# Mutating a helical minibinder against a CUB domain of seizure protein 6 homolog

The target was a CUB domain of human seizure protein 6 homolog. Its binding site spanned several strands and loops, where acidic side chains lay alongside aliphatic and aromatic ones.

Target sequence: CGGVIRNATTGRIVSPGFPGNYSNNLTCHWLLEAPEGQRLHLHFEKVSLAEDDDRLIIRNGDNVEAPPVYDSYEVEYLPIEGLLSSGKHFFVELSTDSSGAAAGMALRYEAF

The starting design was a 77-residue minibinder that met this site with two helices.

Starting sequence: NELERYMRLYMKTFRKAQRLFPWMIRVYRRVRAGAGSGSPQQEQDMRLLRFLIRNFIFILNRMRNLAREIRRLLAAQ

Co-folded model of the target and the binder:
């Protein structure tokens, strides 16, 4: 699950099964790449994760080592204004473990 | 029981604050290092710092409310 979205002008990424519950033991990665010279605005449409087991991380960059700008395990609520990348990439990771499920997530992106 | 549930929730919330604080400090340091630059990275770090501070305050308020409930339950024993 996941994928690479190049020339990400506008669109939406969702967890498997959304709006229905996601499966256990998922590790999904999305790389969002804006067109040349542009940045990304990422809006949280919905995030509903099982409390203790599942995690959504969004990183400002193109890989798993890029600095996080959102981590569902670390914060209590969603940033109402969304996220802005500093360059042309966001790297999104959804991981679920062996128990618990919920509706997952839906994120909207736009290049600017 | 209810007391045990609140105590577990309090400890869970406390651990979240413990994890969030170092992240907030790392972002604060980046904001200071880029002060006055006006760069996209500075803009993003400023937005993130404000978000993390608001989250940290929210977590502290939740802990205060949980402590109040725990005290109330202990007084009822």
């Amino acid at each position: 699950c996941g994928g690479v979205i190049r020339n990400a002008t506008t669109g939406r990424i969702v967890s498997p099964g959304f709006p229905g519950n996601y499966s256990n033991n998922l590790t999904c990665h999305w790389l969002l790449e804006a067109p040349e010279g542009q940045r990304l605005h990422l809006h949280f449409e919905k995030v509903s994760l099982a409390e203790d087991d599942d995690r959504l991380i969004i990183r400002n960059g193109d890989n798993v080592e890029a600095p996080p700008v959102y981590d569902s395990y670390e914060v209590e609520y969603l940033p109402i204004e969304g996220l802005l990348s500093s360059g042309k990439h966001f790297f999104v990771e959804l991981s679920t473990d062996s128990s618990g499920a919920a509706a997952g997530m839906a994120l909207r992106y736009e290049a600017f | 029981n209810e007391l045990e549930r609140y105590m577990r929730l309090y400890m869970k919330t406390f651990r979240k604050a413990q994890r969030l604080f170092p992240w907030m400090i790392r972002v604060y340091r980046r904001v200071r290092a880029g002060a006055g630059s006006g760069s996209p990275q500075q803009e993003q770090d400023m937005r993130l710092l404000r978000f993390l501070i608001r989250n940290f305050i929210f977590i502290l308020n939740r802990m205060r409310n949980l402590a109040r409930e725990i005290r109330r339950l202990l007084a009822a024993q």

Helix 1 faced the target's Glu51, Asp52, Glu74 and Glu76, while helix 2 ran from Arg39 past Val69 to Tyr77. All structures and binding effects described here were predicted by computation, and none was measured.

## Candidate 1: W23R

The binder's Trp23, on helix 1, lay against target residues Pro68, Val69, Tyr70, Asp71 and Glu74. Changing it to arginine was expected to reduce affinity sharply, so the starting design remained the current lead. No reliable bound arrangement emerged, suggesting that this version of the binder depended on the broad indole surface.

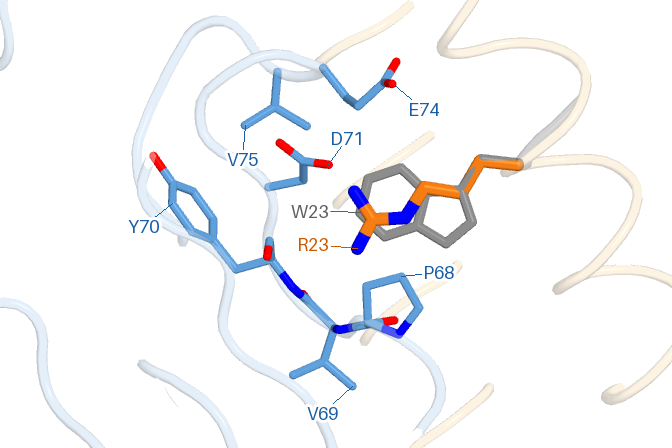
W23R laid onto the earlier pose near target Pro68 to Val75, with the old side chain gray, the new one orange and target residues blue. These views use one predicted model apiece and draw its polar contacts as dashes; the discussion ignores those that don't recur across predictions.

## Candidate 2: L48Q

Leu48 on helix 2 touched the target's Val69. With glutamine there, predicted affinity fell steeply. Gln48 still reached Val69 and hydrogen-bonded to the Pro68 backbone, but the binder's Gln44 lost its packing on Asn60 and Val69. One hydrogen bond probably could not repay the cost of stripping water from an amide.

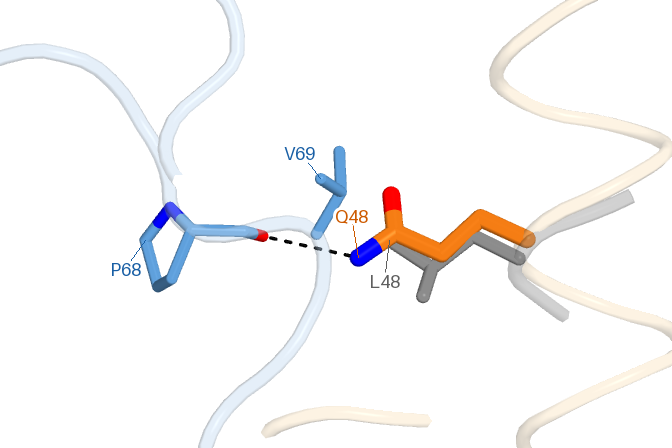
L48Q beside target Pro68 and Val69.

## Candidate 3: E43S and R47I

On helix 2, Glu43 paired with the target's Arg39. The binder's Arg47 paired with Glu81, hydrogen-bonded to the Glu81 and Gly82 backbone and leaned on Leu84. Replacing both was expected to reduce affinity greatly. The complex could not be modelled with confidence; losing two salt bridges was a plausible cause, though neither mutation was tested alone.

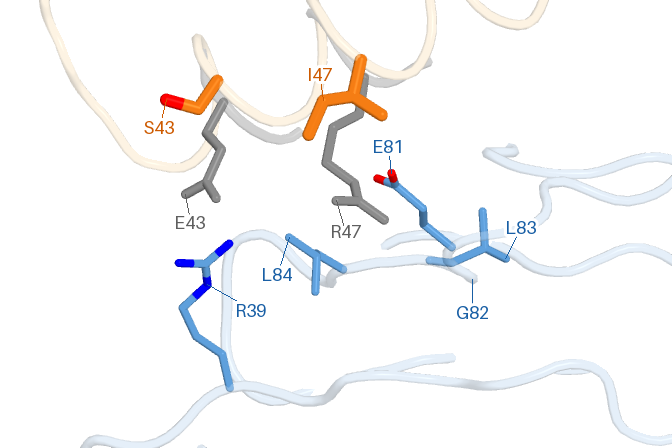
R47I and E43S with target Arg39 and Glu81 to Leu84.

## Candidate 4: W23R, R47Q and F58Y

This candidate altered the binder's Trp23, which covered target Pro68 to Asp71; Arg47, the partner of Glu81; and Phe58, which rested on Glu76 and Tyr77. A large loss of affinity was predicted. Again the binder found no dependable placement, and since W23R alone had done the same, little could be learned about the other two mutations.

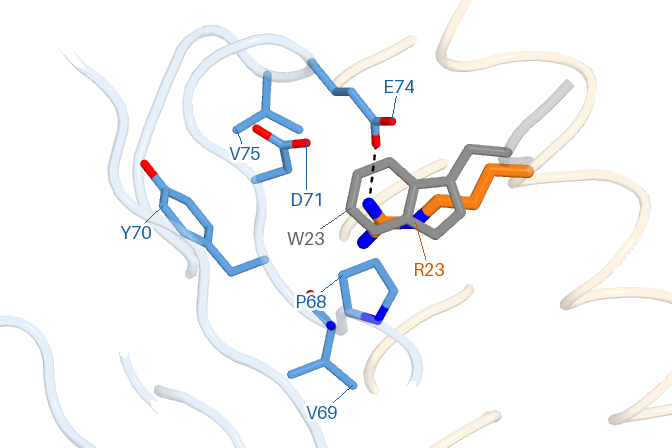
W23R near target Pro68 to Asp71, Glu74 and Val75.

## Candidate 5: I59M

Ile59 on helix 2 contacted only the target's Glu76. Methionine was expected to enhance affinity, and this candidate became the current lead. Met59 reached Val75 as well as Glu76, perhaps because its longer, unbranched chain could follow the loop's surface. On helix 1, Lys16 gained a hydrogen bond to the Val75 backbone, while Arg19 lost its salt bridge to Glu74.

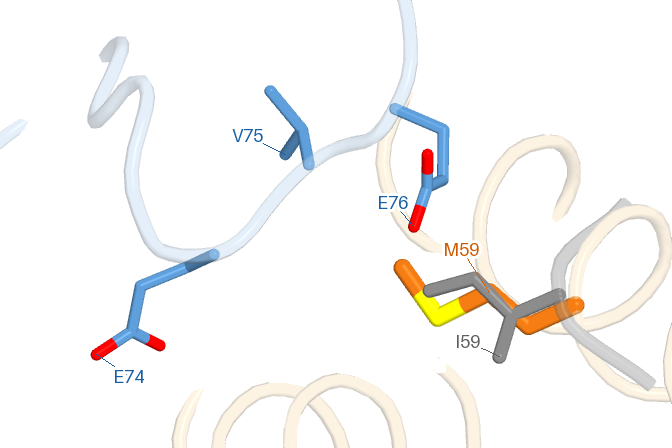
I59M beside target Glu74, Val75 and Glu76.

## Candidate 6: K12R

Lys12 on helix 1 formed salt bridges with the target's Glu51 and Asp52. Arginine left predicted affinity essentially unchanged and was not adopted. It kept both bridges, so either positive side chain seemed to serve this acidic patch.

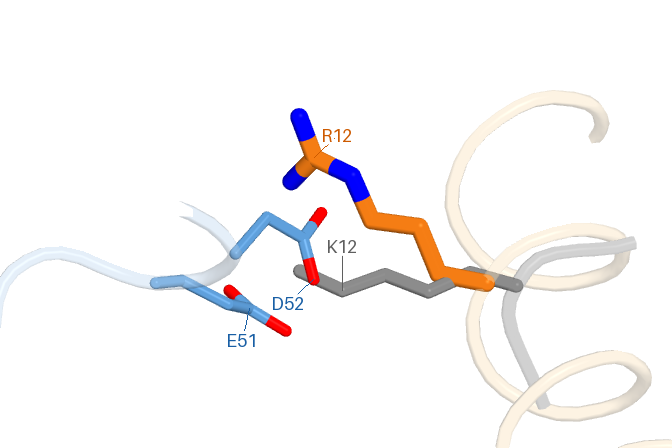
K12R with target Glu51 and Asp52.

## Candidate 7: K12R and L48Q

The binder's Lys12, facing target Glu51 and Asp52, was next changed together with Leu48, which sat on Val69. The pair was expected to reduce affinity markedly. Arg12 held both salt bridges and Gln48 again bonded to the Pro68 backbone, but the binder's Gln41 and Gln44 lost their hydrogen bonds to Asn60. The earlier single mutations pointed to L48Q as the likely cause.

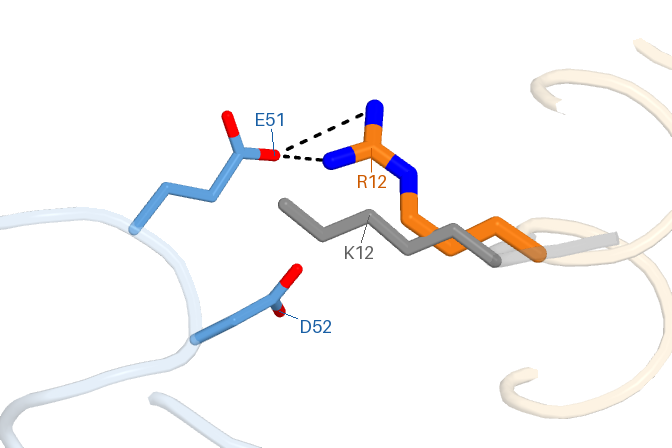
K12R, one of the two mutations, near target Glu51 and Asp52.

## Candidate 8: L20G, W23R and Q41E

On helix 1, Leu20 only grazed the target's Glu74, while Trp23 covered it and Pro68 to Asp71. Gln41 on helix 2 hydrogen-bonded to Asn60 and Ser86. Together the three mutations were expected to reduce affinity. Arg23 paired with Glu74 and bonded to the Pro68 backbone, but Glu41 merely touched Ser86, and the binder's Phe51 and Met59 lost contact with Tyr70 and Val75, respectively. Those losses may have outweighed the new polar contacts.

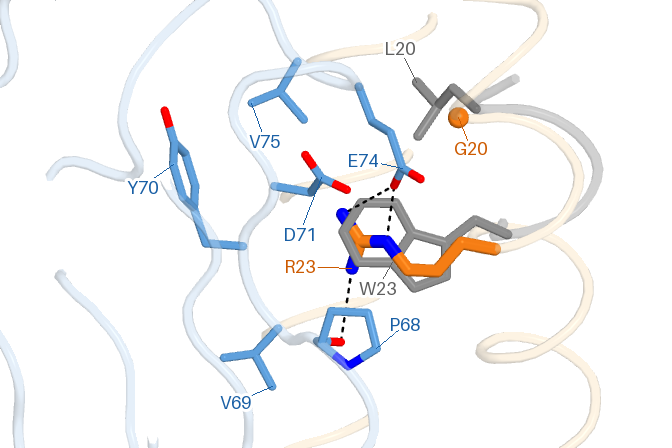
W23R and L20G with target Pro68 to Asp71, Glu74 and Val75.

## Candidate 9: F58L

Phe58 on helix 2 lay over the target's Glu76 and Tyr77. No appreciable change in affinity was expected from leucine, and the current lead stood. Leu58 touched only Tyr77, while the binder's Asn55 gained a hydrogen bond to that tyrosine's backbone. An aromatic ring appeared unnecessary here.

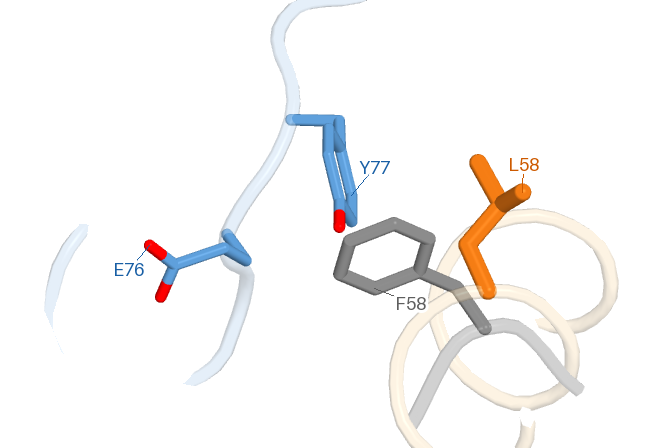
F58L beside target Glu76 and Tyr77.

## Candidate 10: K12R, R47L and F58L

Three binder residues changed: Lys12, paired with target Glu51 and Asp52; Arg47, engaged with Glu81, Gly82 and Leu84; and Phe58, lying on Glu76 and Tyr77. The combination was expected to enhance affinity, and all three mutations joined I59M in the current lead.

Arg12 now bridged Asp52 and Glu76, Leu47 kept only the Leu84 contact, and Leu58 rested on Tyr77. The binder's Arg54 also reached Ile80. Leucine against Leu84 may have offered hydrophobic contact without the cost of desolvating a charge. However, R47L was never tested alone, and the two individually neutral mutations could have contributed in combination.

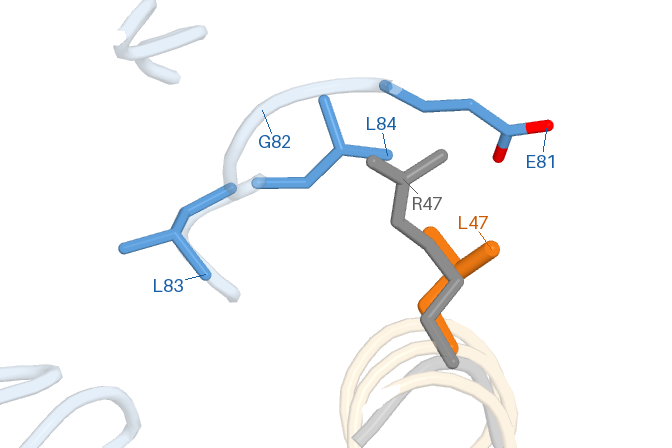
R47L with target Glu81, Gly82, Leu83 and Leu84.

## Candidate 11: N55S, M59H and R62H

These helix 2 residues all held one target loop. Asn55 bonded to the backbone of Glu76 and Tyr77, Met59 touched Glu76, and Arg62 paired with Glu76 and bonded to Tyr77. Predicted affinity dropped when all three were replaced. His59 contacted Glu74 through Tyr77, but Ser55 only touched Val75 and His62 made no lasting contact. The shorter side chains at 55 and 62 probably could not reach their former partners.

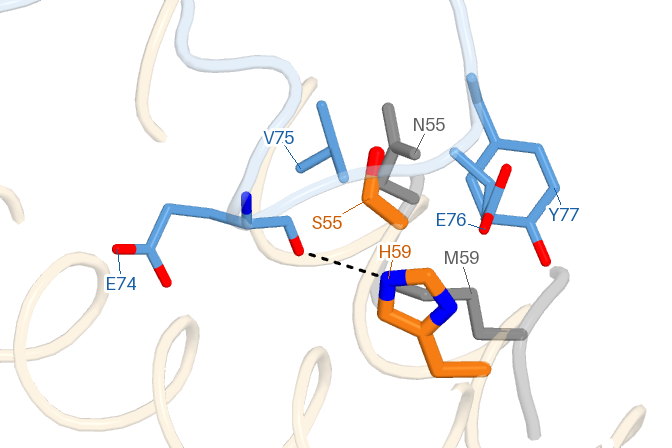
M59H and N55S along target Glu74 to Tyr77.

## Candidate 12: R19A, L20E and F51L

The binder's Arg19 bonded to the target's Tyr73 backbone, Leu20 brushed Glu74 and Val75, and Phe51 nestled among Tyr70, Val75, Leu78 and Pro79. Mutating them was expected to reduce affinity severely. With no trustworthy model of the complex, the cause stayed open: a lost hydrogen bond, a negative charge near Glu74 and a less well filled hydrophobic patch were all plausible.

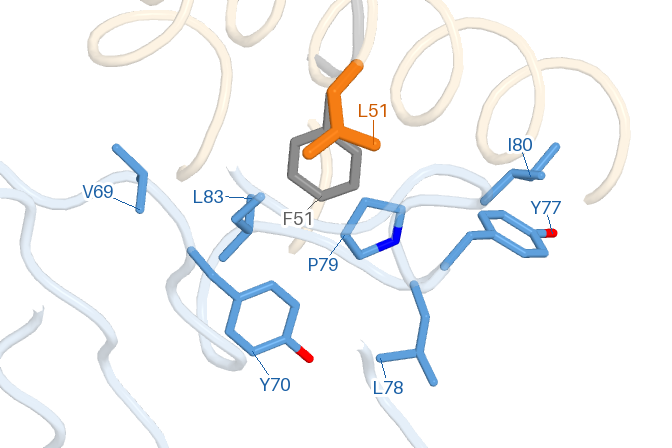
F51L laid onto the earlier pose, among target residues including Tyr70, Tyr77, Leu78 and Pro79.

## Candidate 13: R15K

Arg15 on helix 1 formed a salt bridge with the target's Asp52. Lysine was expected to leave affinity about the same and was not carried forward. Lys15 made no persistent contact, so the bridge seemed dispensable, perhaps because the binder's Arg12 also engaged Asp52.

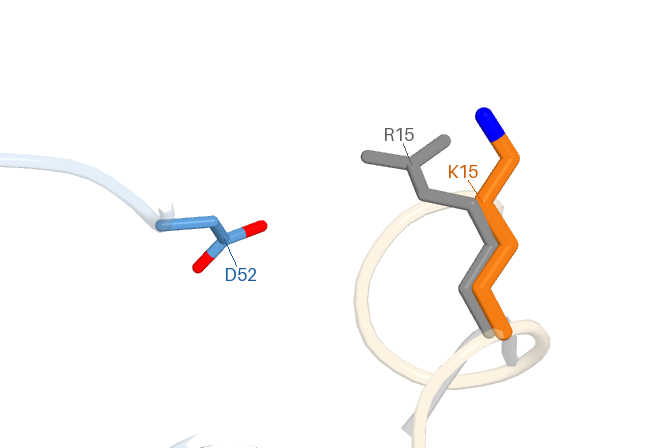
R15K near target Asp52.

## Candidate 14: E43L and L48M

On helix 2, Glu43 paired with the target's Arg39 and Leu48 touched Val69. A large reduction in affinity was expected from this double mutation. Met48 retained the Val69 contact, whereas Leu43 had no stable partner. The missing salt bridge was the more visible explanation, but a poorer fit of methionine could not be excluded.

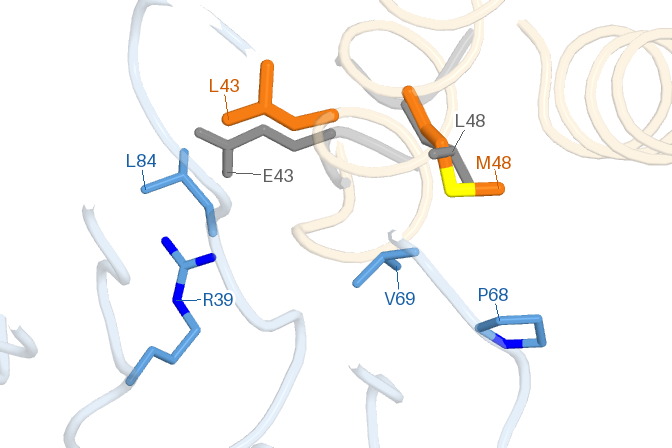
L48M and E43L with target Arg39, Pro68, Val69 and Leu84.

## Candidate 15: L20G and W23R

The binder's Leu20 still only skimmed target Glu74 and Val75, and Trp23 still covered Pro68 to Asp71 and Glu74. This pair of mutations was expected to enhance affinity, and both entered the current lead. Arg23 formed a salt bridge with Glu74, Gly20 hardly touched the target, and the binder's Lys16 and Arg19 added packing on Tyr73, Glu74 and Glu76.

Removing the leucine may have let helix 1 settle against the acidic loop. Yet the same pair had lost ground in candidate 8, alongside Q41E and before K12R, R47L and F58L were adopted. The benefit therefore seemed to depend on context, in a way the contacts did not fully explain.

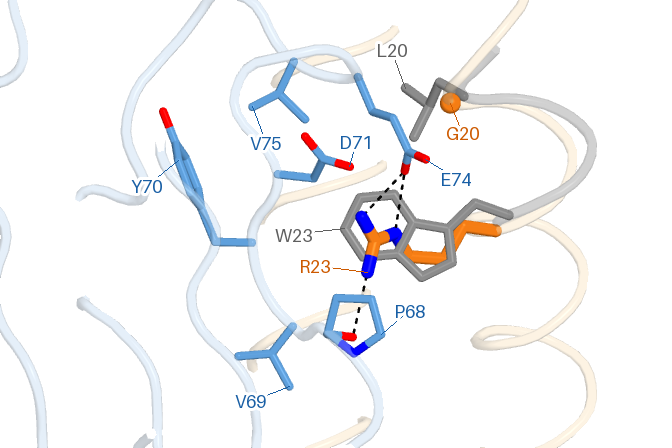
W23R and L20G beside target Pro68 to Asp71, Glu74 and Val75.

## Candidate 16: R15Y, L48Q and L58F

The binder's Arg15 paired with target Asp52, while Leu48 touched Val69 and Leu58 touched Tyr77. Changing all three was expected to reduce affinity. Tyr15 had no steady partner, Gln48 stayed on Val69, and Phe58 covered Glu76 and Tyr77. The binder's Arg54 and Met59 let go of Ile80 and Val75, respectively. L48Q was the likeliest cause, given its earlier effect alone.

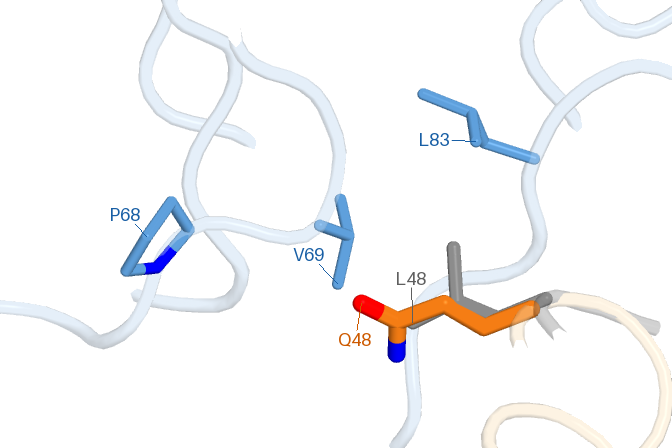
L48Q near target Pro68, Val69 and Leu83.

## The final design: K12R, L20G, W23R, R47L, F58L and I59M

Candidate 15 was the best design overall. Its interface was modelled with confidence, and its six mutations were expected to enhance affinity greatly over the starting design.

Final sequence: NELERYMRLYMRTFRKAQRGFPRMIRVYRRVRAGAGSGSPQQEQDMLLLRFLIRNFILMLNRMRNLAREIRRLLAAQ

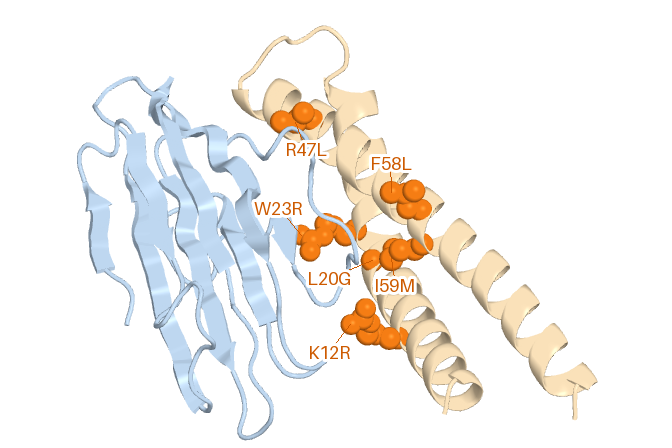
The whole final complex, with the target pale blue, the binder pale orange and the side chains that differ from the start as orange spheres.

## What this target wants from a binder

The predictions favored a positively charged helix 1 facing the target's Asp52, Glu74 and Glu76, through binder positions 12, 16, 19 and 23. Lysine and arginine served about equally at 12 and 15. At 23, arginine improved on tryptophan only together with Gly20 in the later background.

On helix 2, the favored designs placed hydrophobic side chains at the center: Leu47 on the target's Leu84, Leu48 on Val69, Phe51 among Tyr70, Val75, Leu78 and Pro79, leucine or phenylalanine at 58 on Tyr77, and Met59 along Val75 to Tyr77. Polar contacts accompanied them, from the binder's Glu43 to Arg39, Gln44 to Asn60, Asn55 to the loop backbone and Arg62 to Glu76.

The predictions argued most clearly against glutamine at 48 and against W23R alone in the starting design. Every candidate that replaced the binder's Arg19, Gln41, Glu43, Phe51, Asn55 or Arg62 also fared worse, so these seemed worth keeping, although each was changed only alongside other mutations.